Fitting a nanobody to a Pseudomonas carrier domain

An aspartate juts from a helix of our target, a carrier domain-containing protein from an unclassified Pseudomonas. A glutamate sits beside it, and hydrophobic side chains line the preceding turns. The binder is a nanobody, with binding loops CDR1, CDR2 and CDR3. All structures and binding effects here are computed, not measured, and may be mistaken.

Target: MEAKVVGLIEEAMEADEGTLTVDQALDWDSIALVTFMAMADEHLNKTLSASRLNKCVTVRDVITLVSE

Starting nanobody: QVQLQESGGGLVQPGGSLRLSCAASGSSSNFKAMGWYRQDPGKGRELVALILSNGIINYAGSVKGRFTISRDNAKNTVYLEMSSLKPEDTAVYYCNALKLPGYRKRSLFWGQGTQVTVSS

The two are predicted to dock like this:
């Protein structure tokens, strides 16, 4: 699950595969955030909100949010 | 080849209303998400409203309760009904569509932008 979520974050941010670490600060714009939210709905069957994703600071925060 | 055409922008008084439309044309397309972003000069694009193909909707906090997004999947068209407009809503509004053609793949499409000006 963790590696799957990181991979989707990388795709949403247009980062190269394997380049993000879990303690890394998220440097994503609204487009990347929306893309990840759409990917989570499509590929993870998780409904996320933009407001909760906006509160995430690190890659780990996003993994925690998806995992509940 | 997907093209997005925005309409409905213009000049309106504070407290007024506008309706934006964005029609997608080209090949038949099943977008996972359609939405509206806005941009002030010198700033990045801010999400305004988003609607997913399954009907899930998200609004920016600054517009919640004032703006309504809707989607006509048969026409590949998204609408933004804007009410109680404030000078702070003045921006270029961009329509956006997102396709997810495969796992770890995405395609973004943008309209040309339409100016909304809220001023007395």
């Amino acid at each position: 699950m963790e590696a799957k979520v990181v991979g989707l974050i990388e795709e949403a941010m247009e980062a190269d595969e394997g380049t993000l670490t879990v303690d890394q600060a998220l440097d994503w714009d609204s487009i990347a955030l929306v893309t990840f939210m759409a990917m989570a709905d499509e590929h993870l069957n998780k409904t996320l909100s933009a407001s909760r994703l906006n509160k995430c600071v690190t890659v780990r925060d996003v993994i925690t949010l998806v995992s509940e | 080849q997907v093209q997005l055409q925005e309409s409905g922008g213009g000049l309106v008084q504070p407290g007024g209303s506008l309706r934006l439309s964005c029609a997608a044309s080209g090949s038949s397309s099943n977008f996972k998400a359609m939405g509206w972003y806005r941009q002030d000069p010198g700033k990045g694009r801010e999400l305004v409203a988003l609607i997913l193909s399954n009907g899930i909707i998200n609004y920016a906090g600054s517009v919640k309760g004032r703006f309504t997004i809707s989607r006509d999947n048969a026409k590949n068209t998204v609408y933004l009904e804007m009410s109680s407009l404030k000078p702070e809503d003045t921006a270029v509004y961009y329509c956006n569509a997102l396709k997810l053609p495969g796992y770890r793949k995405r395609s973004l499409f943008w309209g040309q932008g339409t100016q909304v000006t809220v001023s007395s």

Numbering runs sequentially along each chain. Mutations are always in the nanobody, and each mutant is built on, and compared with, the best design so far.

Gain, loss or no change from serine in place of Lys32, alanine in place of Ile56, aspartate in place of Asn58 and tyrosine in place of Arg104?

Prediction: a gain, and all four are kept. In CDR1, Ser32 trades salt bridges with the target's Asp41 and Glu42 for a hydrogen bond to Glu42. In CDR2, Ala56 only grazes the target's Thr47, which Asn54 now hydrogen-bonds. Asp58 keeps the bond to the target's Ala50 backbone and adds packing on Ser49 and Ala50. Position 104 in CDR3 loses its salt bridges too, so these pairings seem dispensable.

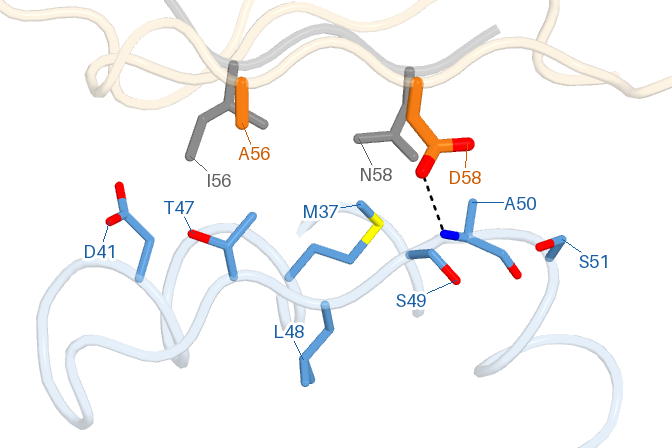
Aspartate in place of Asn58 and alanine in place of Ile56 near target Met37, Thr47 and Ala50, with old side chains gray, new ones orange and target residues blue. These views use one predicted model apiece and draw its polar contacts as dashes; the description keeps to bonds found in a majority of the models.

Is the mutant with tyrosine in place of Leu50, valine in place of Leu98, phenylalanine in place of Leu100 and tyrosine in place of Arg106 a stronger binder?

Prediction: no, far weaker, with no reliable docking. The leucines, one in CDR2 and two in CDR3, cover the target helix from Val34 to Glu42, and Arg106 pairs with the target's Glu14. Reshaping that cover and removing the charge could both hurt.

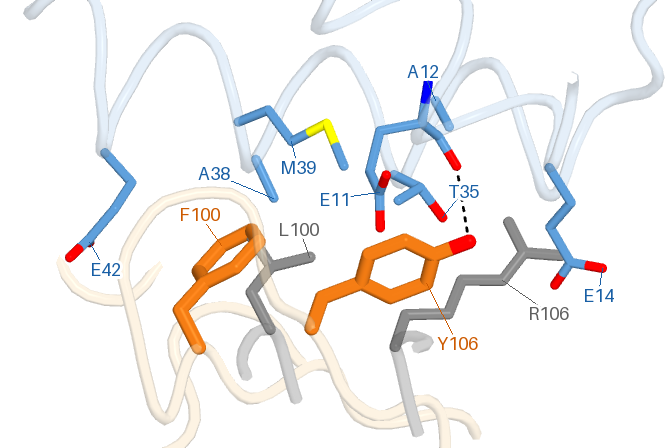
Tyrosine in place of Arg106 and phenylalanine in place of Leu100, near target Glu14, Thr35 and Met39.

Do isoleucine in place of Leu52, aspartate in place of Asn54, alanine in place of Asp58 and proline in place of Leu98 make a better or a worse binder?

Prediction: much worse, with no trustworthy pose. Aspartate at 54 would put a negative charge beside the target's Asp41, alanine cannot make Asp58's side-chain hydrogen bond, and proline may distort CDR3.

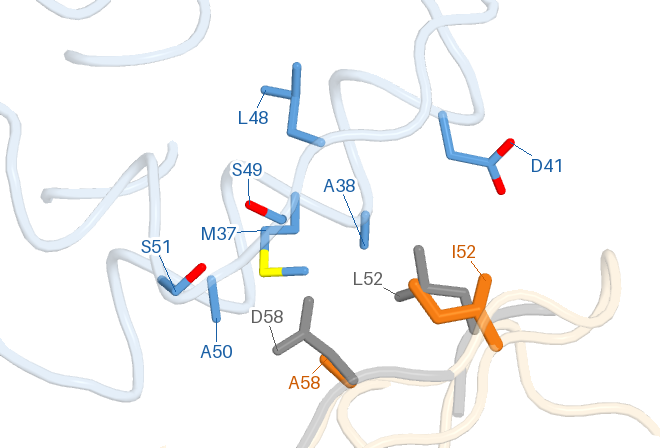
Alanine in place of Asp58 and isoleucine in place of Leu52, laid onto the earlier design's pose near target Met37, Asp41 and Ala50.

Do tyrosine in place of Asn54 and tryptophan in place of Leu100 leave binding intact?

Prediction: no, they badly impair it. Tyr54 rests against the target's Asp41 and Glu42 but loses the hydrogen bonds to Asp41 and Thr47. Trp100 keeps the target's Met39 and reaches His43, giving up Ala38 and Glu42. The rings may be too big to sit close.

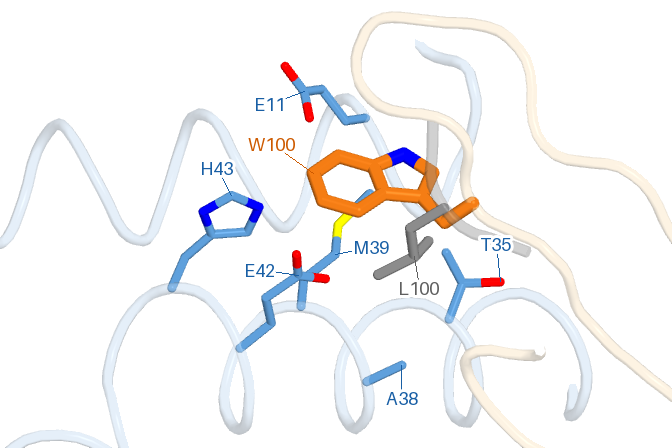
Tryptophan in place of Leu100, near target Ala38, Met39 and His43.

Consider serine in place of Asn30 and glycine in place of Ser53. Do they raise, lower or preserve binding?

Prediction: they raise it, and both are carried forward. Neither position makes much contact, but Asn54 gains a backbone hydrogen bond to the target's Asp41, and Leu52 settles onto the target's Met37. Glycine perhaps lets CDR2 turn more comfortably.

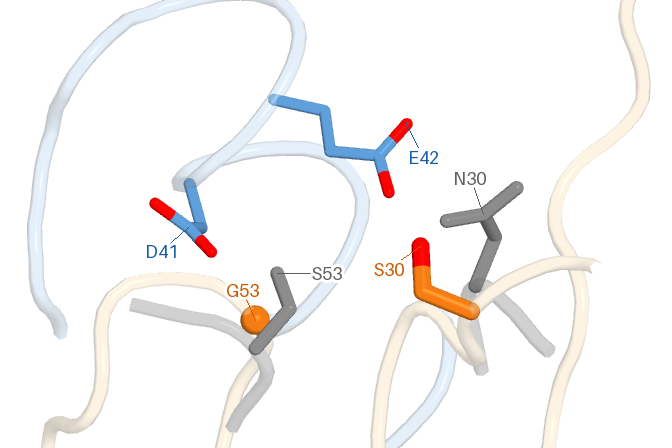
Glycine in place of Ser53 and serine in place of Asn30, with target Asp41 and Glu42.

Does affinity survive tyrosine in place of Asn54 and isoleucine in place of Asp58?

Prediction: no, it drops sharply, and the docking is uncertain. Both mutations replace compact CDR2 side chains that hydrogen-bond to the target, at Asp41, Thr47 and Ala50, with bulkier, greasier ones.

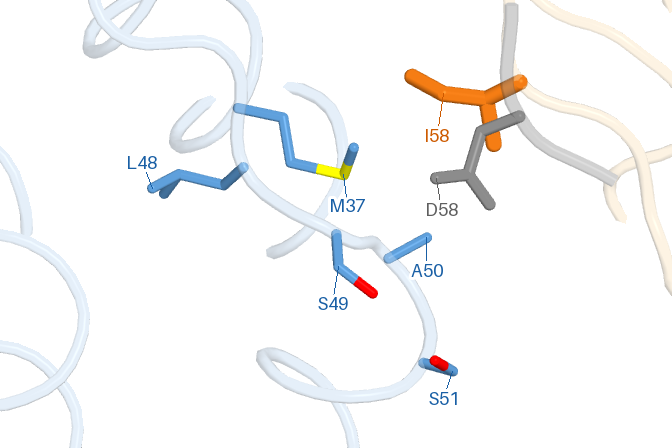
Isoleucine in place of Asp58, near target Met37, Ser49 and Ala50.

Gain, loss or no change from isoleucine in place of Leu50, tyrosine in place of Asn54, tryptophan in place of Asp58 and tyrosine in place of Arg106?

Prediction: a large loss, with no dependable pose. Besides disturbing CDR2, this removes the arginine that links the target's Glu14 and Thr35. Tyrosine cannot supply its salt bridge.

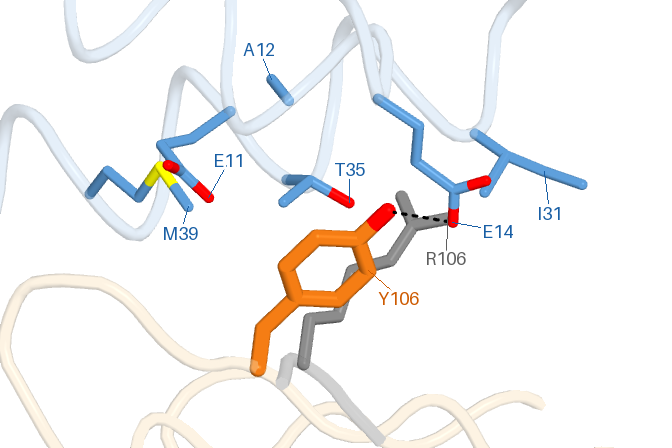
Tyrosine in place of Arg106, near target Glu14 and Thr35.

Is the mutant with lysine in place of Leu50, phenylalanine in place of Asp58, lysine in place of Leu100 and phenylalanine in place of Pro101 a stronger binder?

Prediction: no, much weaker, and its placement is unclear. The lysines would bring charge to the target's hydrophobic Val34, Met37 and Met39, which is probably costly even with acids nearby.

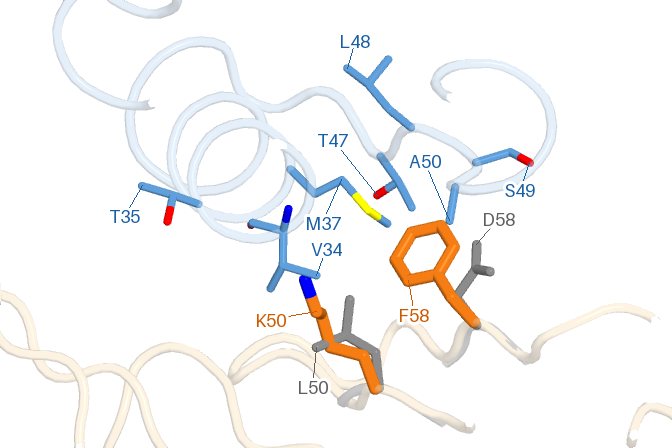
Phenylalanine in place of Asp58 and lysine in place of Leu50, laid onto the earlier design's pose near target Val34, Met37 and Ala50.

Do valine in place of Ser32, leucine in place of Asn54, methionine in place of Leu100 and arginine in place of Pro101 make a better or a worse binder?

Prediction: far worse. Val32 touches the target's Ala38 but drops the bond to Glu42, and Leu54 meets the target's Asp41 without bonding. Of Leu100's target partners, Met100 retains only Met39, while Arg101 finds none. Leaving the two acids without these hydrogen bonds is a plausible cost.

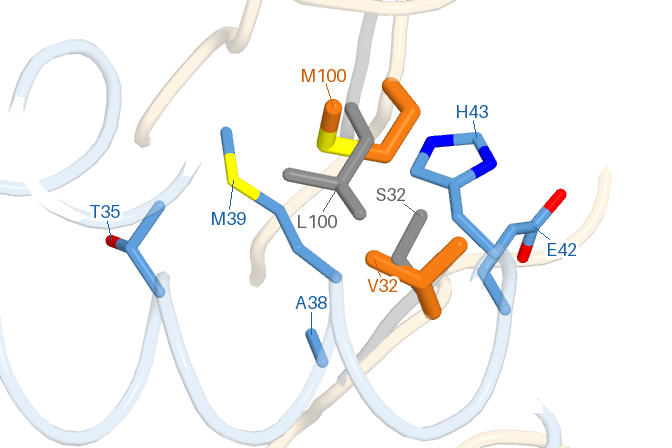
Methionine in place of Leu100 and valine in place of Ser32, near target Ala38, Met39 and Glu42.

Do alanine in place of Ser29, leucine in place of Met34, serine in place of Asn54 and serine in place of Pro101 leave binding intact?

Prediction: yes, essentially untouched, so they are not adopted. Ser54 keeps both backbone and side-chain bonds to the target's Asp41, suggesting that the lost bond to Thr47 is optional. The other positions make no lasting contact.

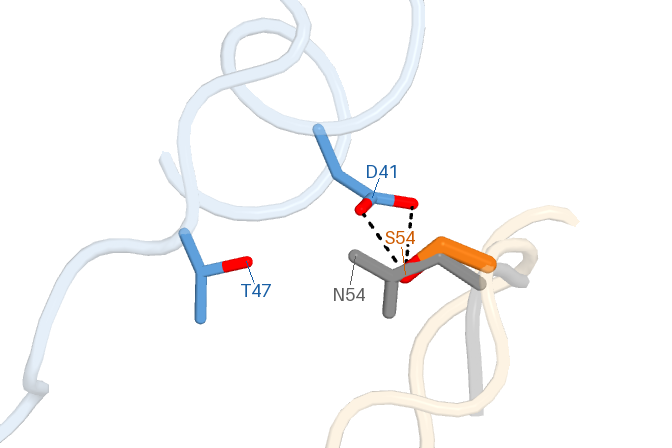
Serine in place of Asn54, beside target Asp41 and Thr47.

Consider isoleucine in place of Ser28, leucine in place of Met34, glycine in place of Asn54 and proline in place of Gly102. Do they raise, lower or preserve binding?

Prediction: they raise it, and all four stay. Gly54 holds the target's Asp41 through its backbone alone, and framework Arg45 gains a backbone hydrogen bond with the target's Ser30. The other mutated positions stay clear of the target, so loop shape may contribute, but no mutation can be singled out.

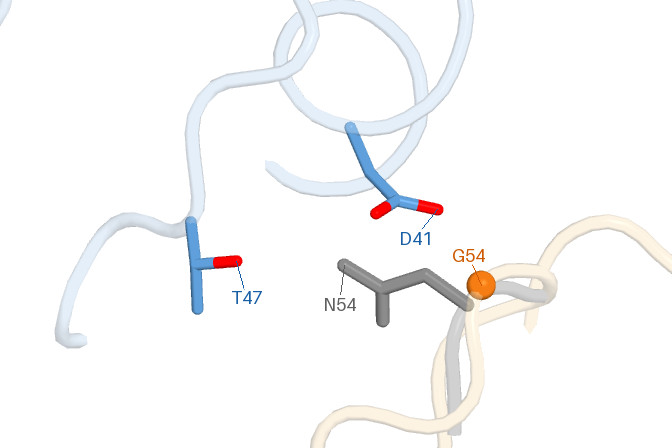
Glycine in place of Asn54, beside target Asp41 and Thr47.

Does affinity survive phenylalanine in place of Leu50, valine in place of Leu52, tyrosine in place of Leu98 and glutamine in place of Leu100?

Prediction: no, it falls steeply, and no convincing pose emerges. These leucines lie along the target helix, and larger, shorter or more polar replacements probably spoil their joint fit.

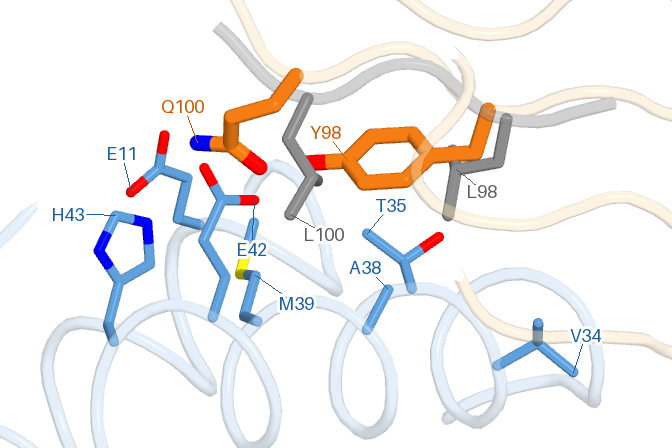
Glutamine in place of Leu100 and tyrosine in place of Leu98, near target Thr35, Ala38 and Met39.

Gain, loss or no change from alanine in place of Gly53, serine in place of Pro101, asparagine in place of Tyr103 and threonine in place of Ser107?

Prediction: a loss. Ala53 merely brushes the target's Asp41, as glycine does, and the other new residues make no steady contact. Leu100 slips off the target's Glu42, while Lys105 gains a salt bridge to the target's Glu11. These shifts don't clearly explain the result.

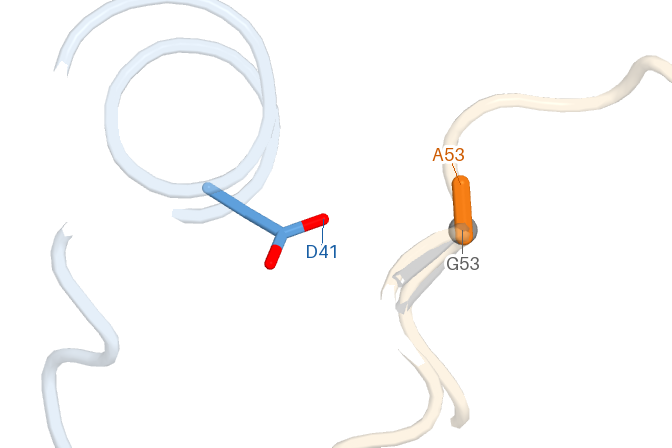
Alanine in place of Gly53, beside target Asp41.

Is the mutant with proline in place of Gly54 and phenylalanine in place of Leu108 a stronger binder?

Prediction: no, far weaker. Proline has no backbone NH, and the hydrogen bond to the target's Asp41 disappears. In CDR3, Phe108 sits on the target's Ile31 as leucine does. That makes proline the likelier cause, though neither is tested alone.

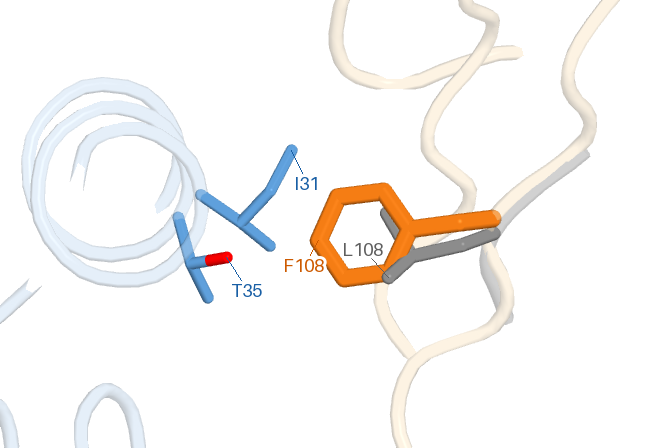
Phenylalanine in place of Leu108, near target Ile31 and Thr35.

Do threonine in place of Ser32, isoleucine in place of Leu50, isoleucine in place of Leu52 and lysine in place of Asn96 make a better or a worse binder?

Prediction: much worse, with no credible docking. Isoleucine branches closer to the backbone than leucine and may fit poorly against the target's Val34 and Met37. Lys96 would also bring charge near the target's Ile31.

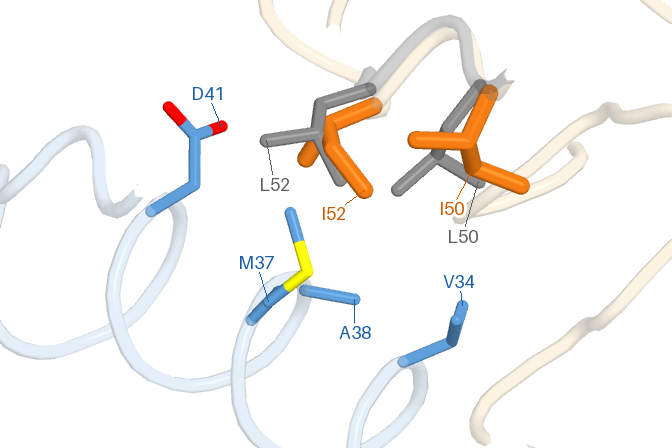
Isoleucine in place of both Leu52 and Leu50, near target Val34, Met37 and Ala38.

Do alanine in place of Ser32, proline in place of Leu52, glutamate in place of Asp58 and phenylalanine in place of Leu98 leave binding intact?

Prediction: no, they severely impair it, leaving the pose unresolved. Alanine lacks the hydroxyl that bonds to the target's Glu42, proline may bend CDR2, and glutamate may overreach the target's Ala50 backbone.

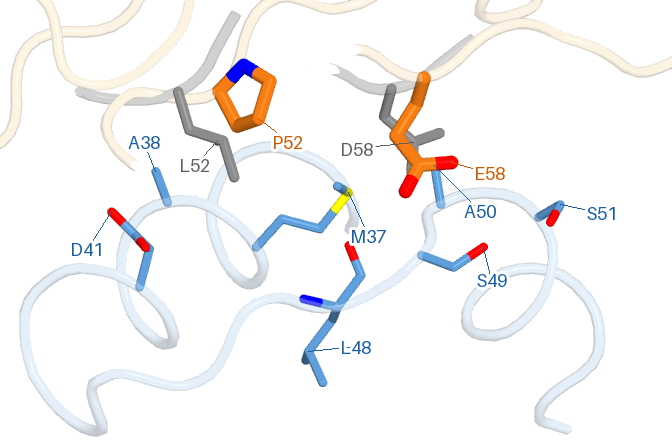
Glutamate in place of Asp58 and proline in place of Leu52, near target Met37, Asp41 and Ala50.

The best design overall is the mutant that introduces Ile28, Leu34, Gly54 and Pro102. It is predicted to bind far better than the start, with moderate confidence in its interface.

Final nanobody: QVQLQESGGGLVQPGGSLRLSCAASGSISSFSALGWYRQDPGKGRELVALILGGGAIDYAGSVKGRFTISRDNAKNTVYLEMSSLKPEDTAVYYCNALKLPPYYKRSLFWGQGTQVTVSS

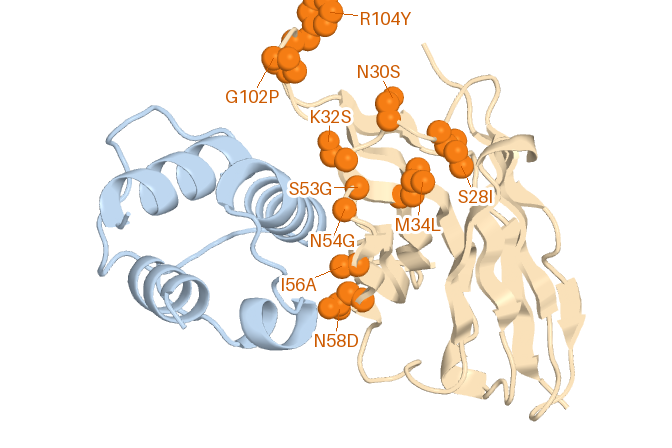
The final complex, with the target pale blue, the nanobody pale orange and side chains that differ from the start as orange spheres.

So what does this target want? The predictions favor leucines at nanobody positions 50, 52, 98 and 100, covering the target helix from Val34 to Glu42. The nanobody's Tyr37, Leu47, Leu108 and Trp110 extend that cover over the target's Ile31 and Val34.

Around this patch, they favor well-placed polar groups: Ser32 for the target's Glu42, Asp58 for its Ala50 backbone, and Arg106 for its Glu14 and Thr35. The target's Asp41 appears best served by a backbone hydrogen bond from position 54, with glycine there and at 53, though serine or asparagine at 54 also makes that bond.

They disfavor bulky, acidic or proline residues at 54, hydrophobic ones at 58, and swaps of the central leucines, even for isoleucine. Because these mutations always come in groups, each individual preference remains an inference.